Designing a nanobody against V-type ATP synthase subunit F

The binder covers a largely hydrophobic surface formed by strands, helices and loops of its target, V-type ATP synthase subunit F from the Parcubacteria group. Every structure and binding outcome here is a computer prediction, not a measurement.

Target sequence: MKAAIIGEKNMVLAFNDLGMDVFAVDNYDDFEKAKQKISKDFAVVFITETIANKYNLDDLYDKALPAVLIIPGVKSELAEGSASLKKIIERALGSELNI

Starting nanobody: QVQLVESGGGLVQAGDSLRLSCAASGRTLNIFATAWFRQAPGKEREFVAAINAFDDSTYYADSVRGRFTISKDNAKNTVNLRMNSLKSEDTAIYYCAAMIVIYESGYGELERYHYWGQGTQVTVSS

Predicted complex (target, then binder):
Amino acid sequence: MKAAIIGEKNMVLAFNDLGMDVFAVDNYDDFEKAKQKISKDFAVVFITETIANKYNLDDLYDKALPAVLIIPGVKSELAEGSASLKKIIERALGSELNI
Amino acid sequence: QVQLVESGGGLVQAGDSLRLSCAASGRTLNIFATAWFRQAPGKEREFVAAINAFDDSTYYADSVRGRFTISKDNAKNTVNLRMNSLKSEDTAIYYCAAMIVIYESGYGELERYHYWGQGTQVTVSS
């Protein structure tokens, strides 16, 4: 099964090396297109806090899969550093994918 | 949307114990951490304790360490705060809060909690 990340461009580019499908979102159309590509093949989707605060996530929450996990965005005042965030994502991937 | 409801508050004497419970309900969002904060009259809301949902790690404010214990009851879907050796300084409204964003640290930072209960009063008389 696969994992995806949905977020602002500068955030999601930092995670290209984790083997996830990456969906950069700049506007509502980008977000809707990303949602349409999320299928039963995905075990987990990470959504940045920035995107989760901007857009309605109900369609994603209403499904048993994928699991929806919210991570800090790059420009949040409380954001983690990029290396720390990769570690958080790797631990969550291990938990959700049983790696 | 997560709903949090606190219970277990009351009036007790110094040296007594109380147990607070926080019940979470609503959507099936993963809660990454649950915390207790408290607010005494005329003071800012301050961190008390937190528990991480992934590995059950616990965190305590220095003022309560060794006296308070935070724990989860997965069967009841509650987070509990056992408060022993209560002091008059522990008098406050106690709030349950939920962190749904996966942060590696900062469990005492109010801004990291998106969902809050309405609070339960704990009053410790001397």
């Amino acid at each position: 099964m696969k994992a995806a990340i949905i977020g602002e461009k500068n955030m999601v580019l930092a995670f290209n090396d984790l083997g996830m499908d990456v969906f950069a979102v700049d506007n509502y159309d980008d977000f809707e297109k990303a949602k349409q590509k999320i299928s039963k093949d995905f075990a987990v989707v990470f959504i940045t806090e920035t995107i989760a605060n901007k857009y309605n996530l109900d369609d994603l929450y209403d499904k048993a899969l994928p699991a929806v996990l919210i991570i800090p965005g790059v420009k949040s005042e409380l954001a983690e550093g990029s290396a720390s965030l990769k570690k958080i994502i790797e631990r969550a991937l291990g938990s959700e994918l049983n790696i | 949307q997560v709903q949090l409801v606190e219970s277990g508050g009351g009036l007790v004497q110094a040296g007594d114990s109380l147990r607070l419970s926080c019940a979470a309900s609503g959507r099936t969002l993963n809660i990454f951490a649950t915390a207790w904060f408290r607010q005494a009259p005329g003071k800012e809301r301050e961190f008390v304790a937190a528990i991480n949902a992934f590995d059950d790690s616990t965190y305590y404010a220095d003022s309560v360490r060794g006296r308070f214990t935070i724990s989860k009851d997965n069967a009841k879907n509650t987070v509990n705060l056992r408060m022993n050796s209560l002091k008059s300084e522990d008098t406050a409204i106690y709030y349950c809060a939920a962190m749904i964003v996966i942060y590696e640290s900062g469990y005492g930072e109010l801004e990291r909690y998106h969902y809050w209960g309405q609070g339960t009063q704990v009053t410790v008389s001397s």

Residues are numbered sequentially along each chain, not by an antibody scheme. Each step alters the template, the best design so far, and is compared with it.

1. Q: What does I102Y in the binder's CDR3 loop do? A: Predicted affinity falls. Ile102 packs against target Ile71 and Ile88 and forms a backbone hydrogen bond with target Ile70. The tyrosine variant has no reliable pose, perhaps because the ring is too bulky here.

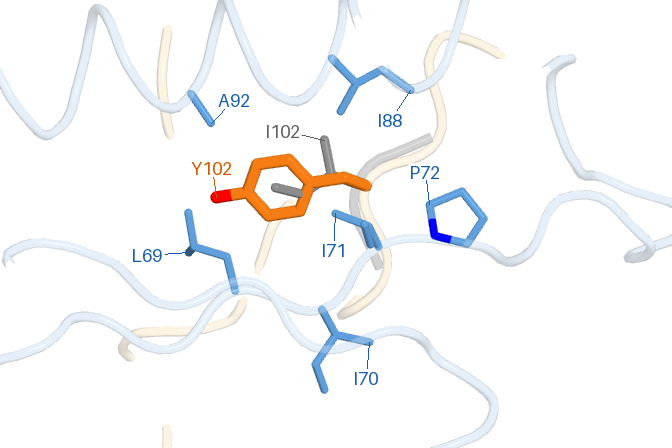
I102Y, with the old side chain gray, the new one orange, and target residues including Ile70, Ile71 and Ile88 blue. Throughout, dashed lines are the polar contacts of just the one model drawn; the description keeps to bonds found in a majority of the models.

2. Q: How do L29S and N30D in CDR1 fare? A: The pair is predicted to bind far better and enters the template. Leu29 rests on target Tyr61, whereas Ser29 only grazes Ala67 and Glu96. Position 30 trades target Leu69 for Val68, packing against it and hydrogen bonding to its backbone. Elsewhere, binder Phe54 gains target Ser95 and Glu96, binder Ile100 gains a backbone bond to Ile70, and CDR3 loses contacts with Glu49 and Ile71. The interface seems to resettle, and neither change can be credited alone.

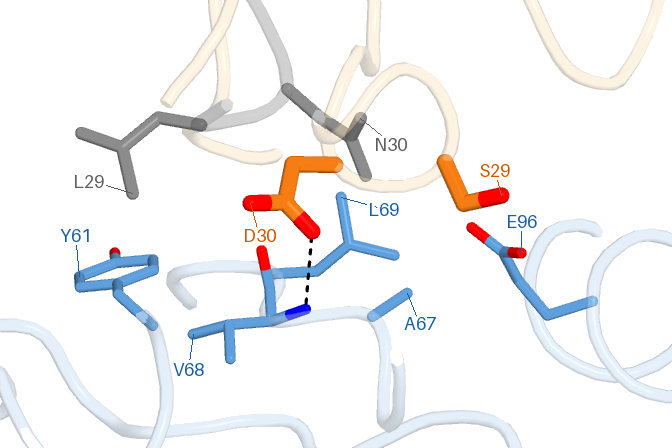
L29S and N30D with target Tyr61, Ala67, Val68, Leu69 and Glu96.

3. Q: What follows from I102L in CDR3? A: Predicted affinity rises, and the template takes Leu102. It keeps the backbone bond to target Ile70 and the packing with Phe46, Leu69 and Ile88, while exchanging Leu85 for Ile89. Leucine branches farther from the backbone than isoleucine, which may suit this hydrophobic pocket.

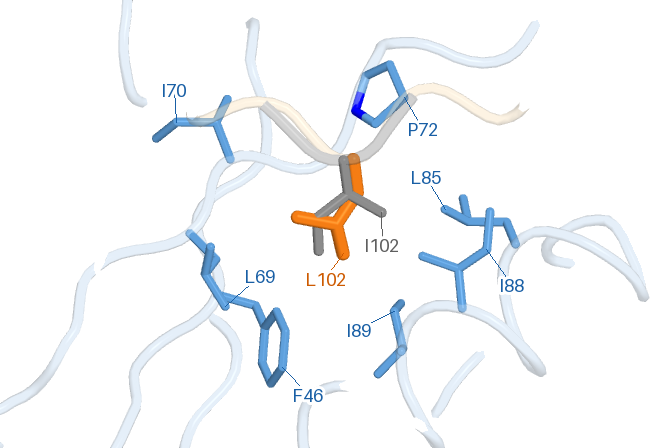
I102L among target Phe46, Leu69, Leu85, Ile88 and Ile89.

4. Q: What about R27K in CDR1 with V101T, L102V and E104K in CDR3? A: The variant comes out far behind in the prediction. In the template, Arg27 hydrogen bonds to the target backbone at Leu60, Lys63 and Pro66, Val101 lies against target Ile70 and Pro72, Leu102 fills its pocket, and Glu104 bonds to target Ser84. No dependable pose remains, so the cause cannot be singled out.

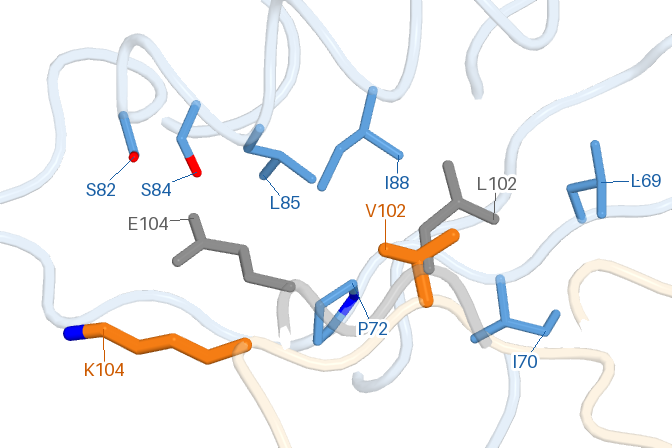
L102V and E104K laid onto the earlier pose, near target Leu69, Ser84 and Ile88.

5. Q: How do F32N in CDR1 and Y103L in CDR3 turn out? A: Predicted affinity falls sharply. Phe32 packs against target Ile88, while Asn32 merely brushes Leu69 and Ile70. Position 103 touches target Pro72 either way, so the lost ring at 32 is the likelier cause.

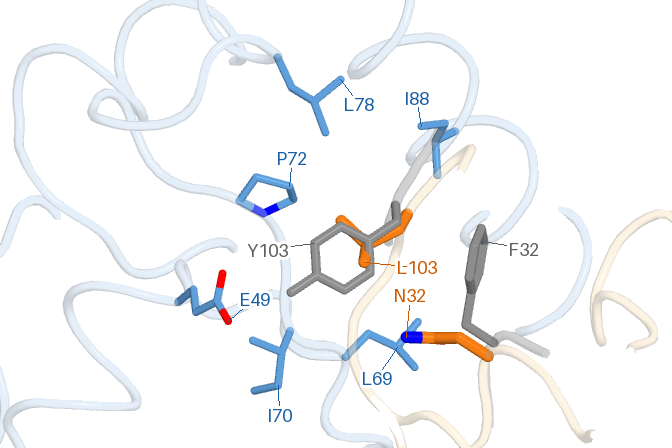
F32N and Y103L with target Leu69, Ile70, Pro72 and Ile88.

6. Q: What does I100V in CDR3 do? A: It is computed to be unfavorable. Val100 keeps the backbone bond to target Ile70 but loses isoleucine's packing against that residue, plausibly because it is one carbon smaller.

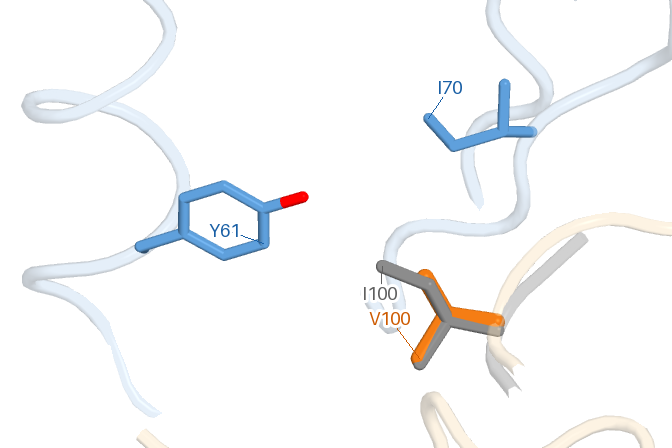
I100V beside target Tyr61 and Ile70.

7. Q: What happens with D30L in CDR1 and V101T in CDR3? A: The design is predicted to bind far worse, and its placement is uncertain. Leucine's side chain cannot reproduce the bond from Asp30 to target Val68, and threonine brings a hydroxyl to where Val101 meets nonpolar target Ile70 and Pro72. Either could be costly.

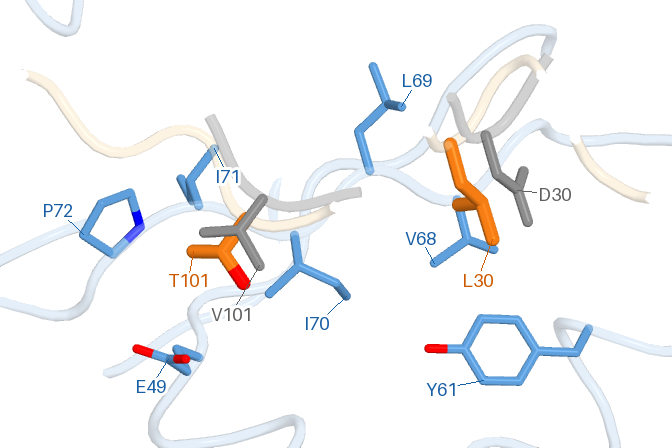
D30L and V101T with target Val68, Ile70 and Pro72.

8. Q: How do R27S and D30Y in CDR1 fare with F54L and D55V in CDR2? A: They are computed to be highly unfavorable, with no trustworthy pose. Gone are the side chains at 27 and 30 that bond to the target backbone, the Phe54 ring against target Leu69, Ala92, Ser95 and Glu96, and the Asp55 charge that pairs with target Arg91. Several losses may add up.

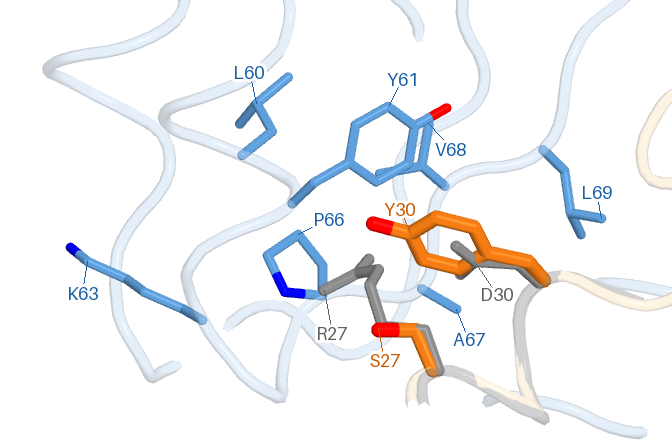
R27S and D30Y laid onto the earlier pose, near target Leu60, Lys63, Pro66 and Val68.

9. Q: What comes of I100F and Y103R in CDR3? A: The pair comes out behind in the prediction. Phe100 retains the backbone bond to target Ile70 but not the packing, and Arg103 replaces tyrosine's contact with target Pro72 with a salt bridge to Glu49. The new charge pair apparently does not repay what is lost.

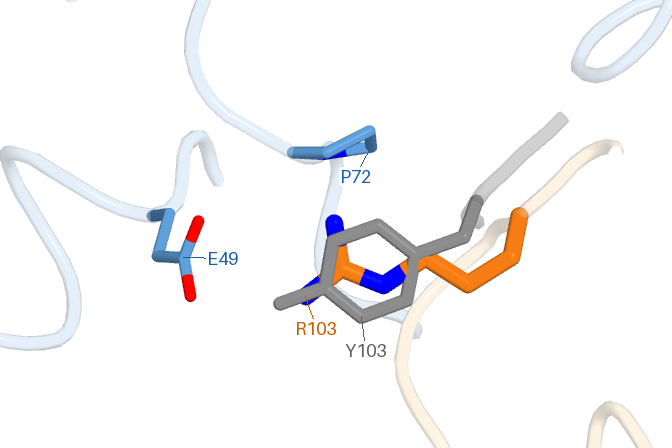
Y103R with target Glu49 and Pro72.

10. Q: What about F54M in CDR2 with I100V, Y103S and R112K in CDR3? A: This design is predicted to bind better and becomes the template. Met54 keeps target Leu69, Ala92 and Ser95 but releases Glu96. Val100 holds only its backbone bond, Ser103 leaves target Pro72 and skims Ile88, and position 112 has no lasting contact before or after. Since I100V alone is unfavorable, the other changes presumably offset it. Flexible methionine may fit the helix better, but the contacts do not explain the gain.

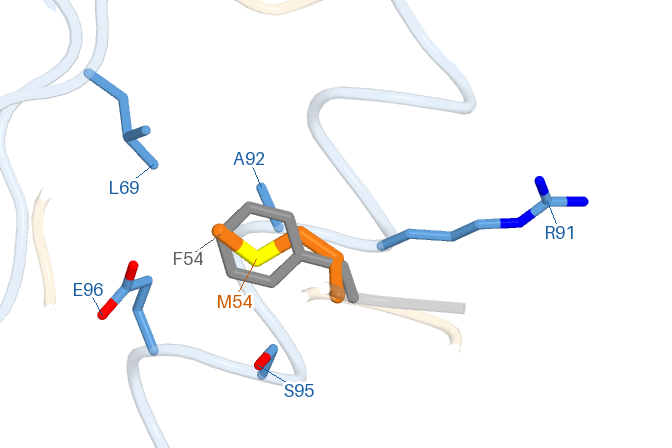
F54M with target Leu69, Ala92, Ser95 and Glu96.

11. Q: What do F32L in CDR1 and D55G in CDR2 do? A: Predicted affinity falls steeply, and the binder cannot be placed reliably. Leucine may not reach target Ile88 as Phe32 does, and glycine has no side chain to replace the salt bridge from Asp55 to target Arg91.

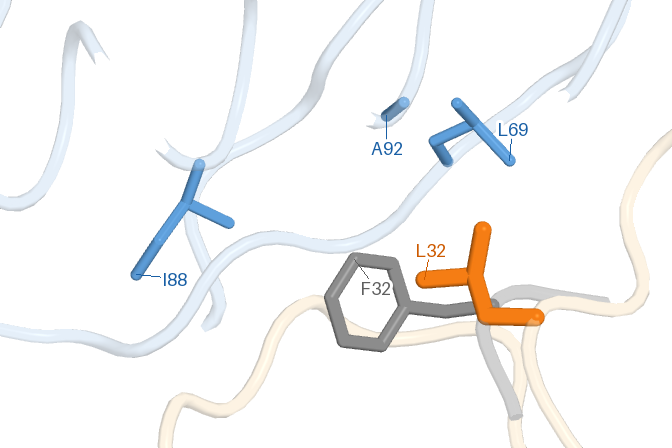
F32L with target Leu69, Ile88 and Ala92.

12. Q: How does E104Y in CDR3 fare? A: It is predicted to bind much worse. Glu104 hydrogen bonds to target Ser84 and leans on Ile88, whereas tyrosine yields no convincing pose. This spot on the helix seems to prefer a flexible acid to a bulky ring.

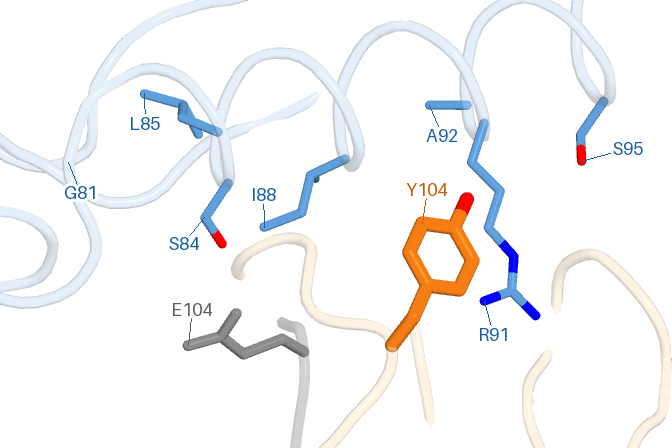
E104Y with target Ser84, Ile88 and Arg91.

13. Q: What follows from D55W in CDR2 and S103F in CDR3? A: The variant lands far behind in the prediction. Trp55 still touches target Arg91 but forms no salt bridge. Phe103 reaches target Pro72, which serine does not, while binder Phe32 loses target Ile88. Added bulk appears to be a poor substitute for the lost interactions.

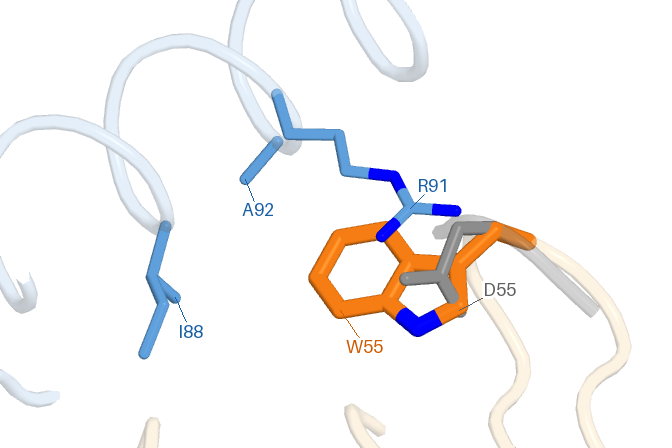
D55W with target Ile88, Arg91 and Ala92.

14. Q: What happens with S29R, F32I, D55G and S103Y, spread over all three CDRs? A: The set is computed to be strongly unfavorable. Ile32 and Gly55 lose hold of target Ile88 and Arg91, Arg29 makes only glancing contacts, as serine does, and Tyr103 meets target Pro72 and Leu78. The binder shifts, and its Arg27 gives up its bonds to the target backbone for a salt bridge with target Asp58. The new contacts seemingly cannot replace the old anchors.

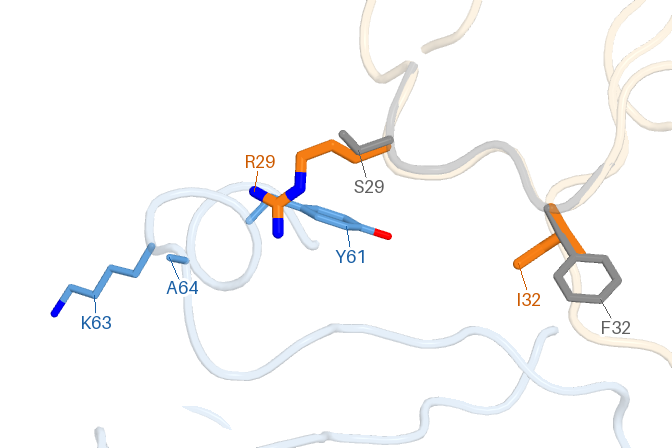
S29R and F32I, with the old binder laid onto the new pose, near target Tyr61, Lys63 and Ala64.

15. Q: How do S29D, I31L and F32L in CDR1 fare with D55F in CDR2? A: Predicted affinity drops a long way, and no clear pose emerges. Ser29 and Ile31 hardly touch the target, so suspicion again falls on removing Phe32 and Asp55, the partners of target Ile88 and Arg91.

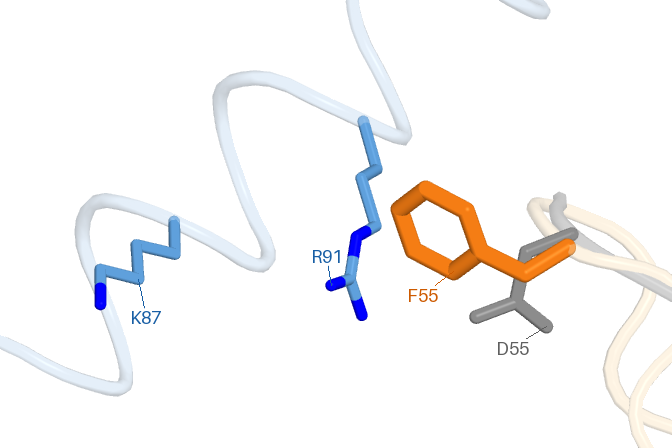
D55F laid onto the earlier pose, near target Lys87 and Arg91.

16. Q: What does L102R in CDR3 do? A: The variant is predicted to bind far worse, with no credible pose. Leu102 sits among target Phe46, Leu69, Ile88 and Ile89, where burying a long, charged side chain is probably expensive.

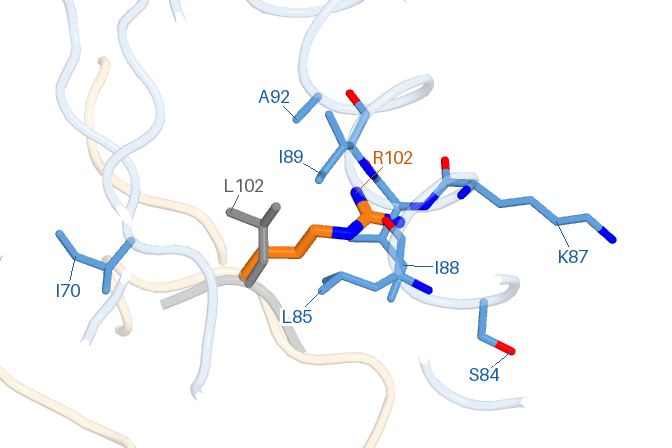
L102R laid onto the earlier pose, near target Ile70, Ile88 and Ile89.

The best design is the template from step 10, predicted to bind far better than the start. It carries L29S, N30D, F54M, I100V, I102L, Y103S and R112K.

Final sequence: QVQLVESGGGLVQAGDSLRLSCAASGRTSDIFATAWFRQAPGKEREFVAAINAMDDSTYYADSVRGRFTISKDNAKNTVNLRMNSLKSEDTAIYYCAAMVVLSESGYGELEKYHYWGQGTQVTVSS

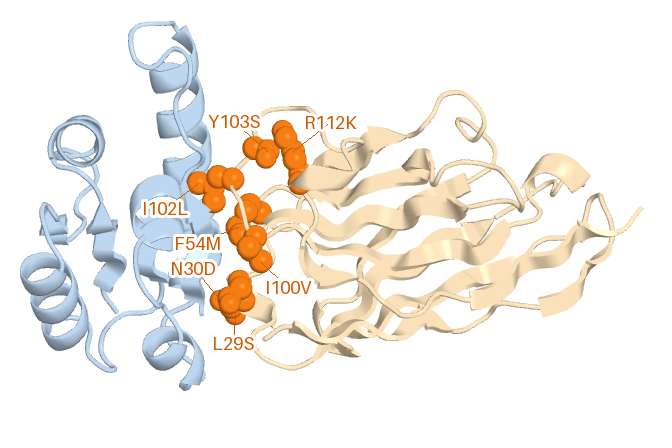
The final complex, with the target pale blue, the binder pale orange and the side chains that differ from the start as orange spheres.

For this target, the predictions favor a CDR3 that pairs its backbone with target Ile70 through positions 100 and 102, with Val101 packed between them. Binder position 102 wants an aliphatic side chain: leucine leads isoleucine, while tyrosine and arginine trail. At 100, isoleucine beats valine in the only direct comparison, although the best design has valine.

Around this core, the favored binder sets Phe32 against target Ile88 and a nonpolar residue such as Met54 against target Leu69 and Ala92. Its polar anchors are Arg27 and Asp30 to the target backbone, Asp55 to target Arg91, and Glu104 to target Ser84. Of these surrounding positions, only 104 is tested alone. The predictions argue against charge or a large ring in the pocket, against shrinking Phe32, and against trading polar anchors for hydrophobic bulk.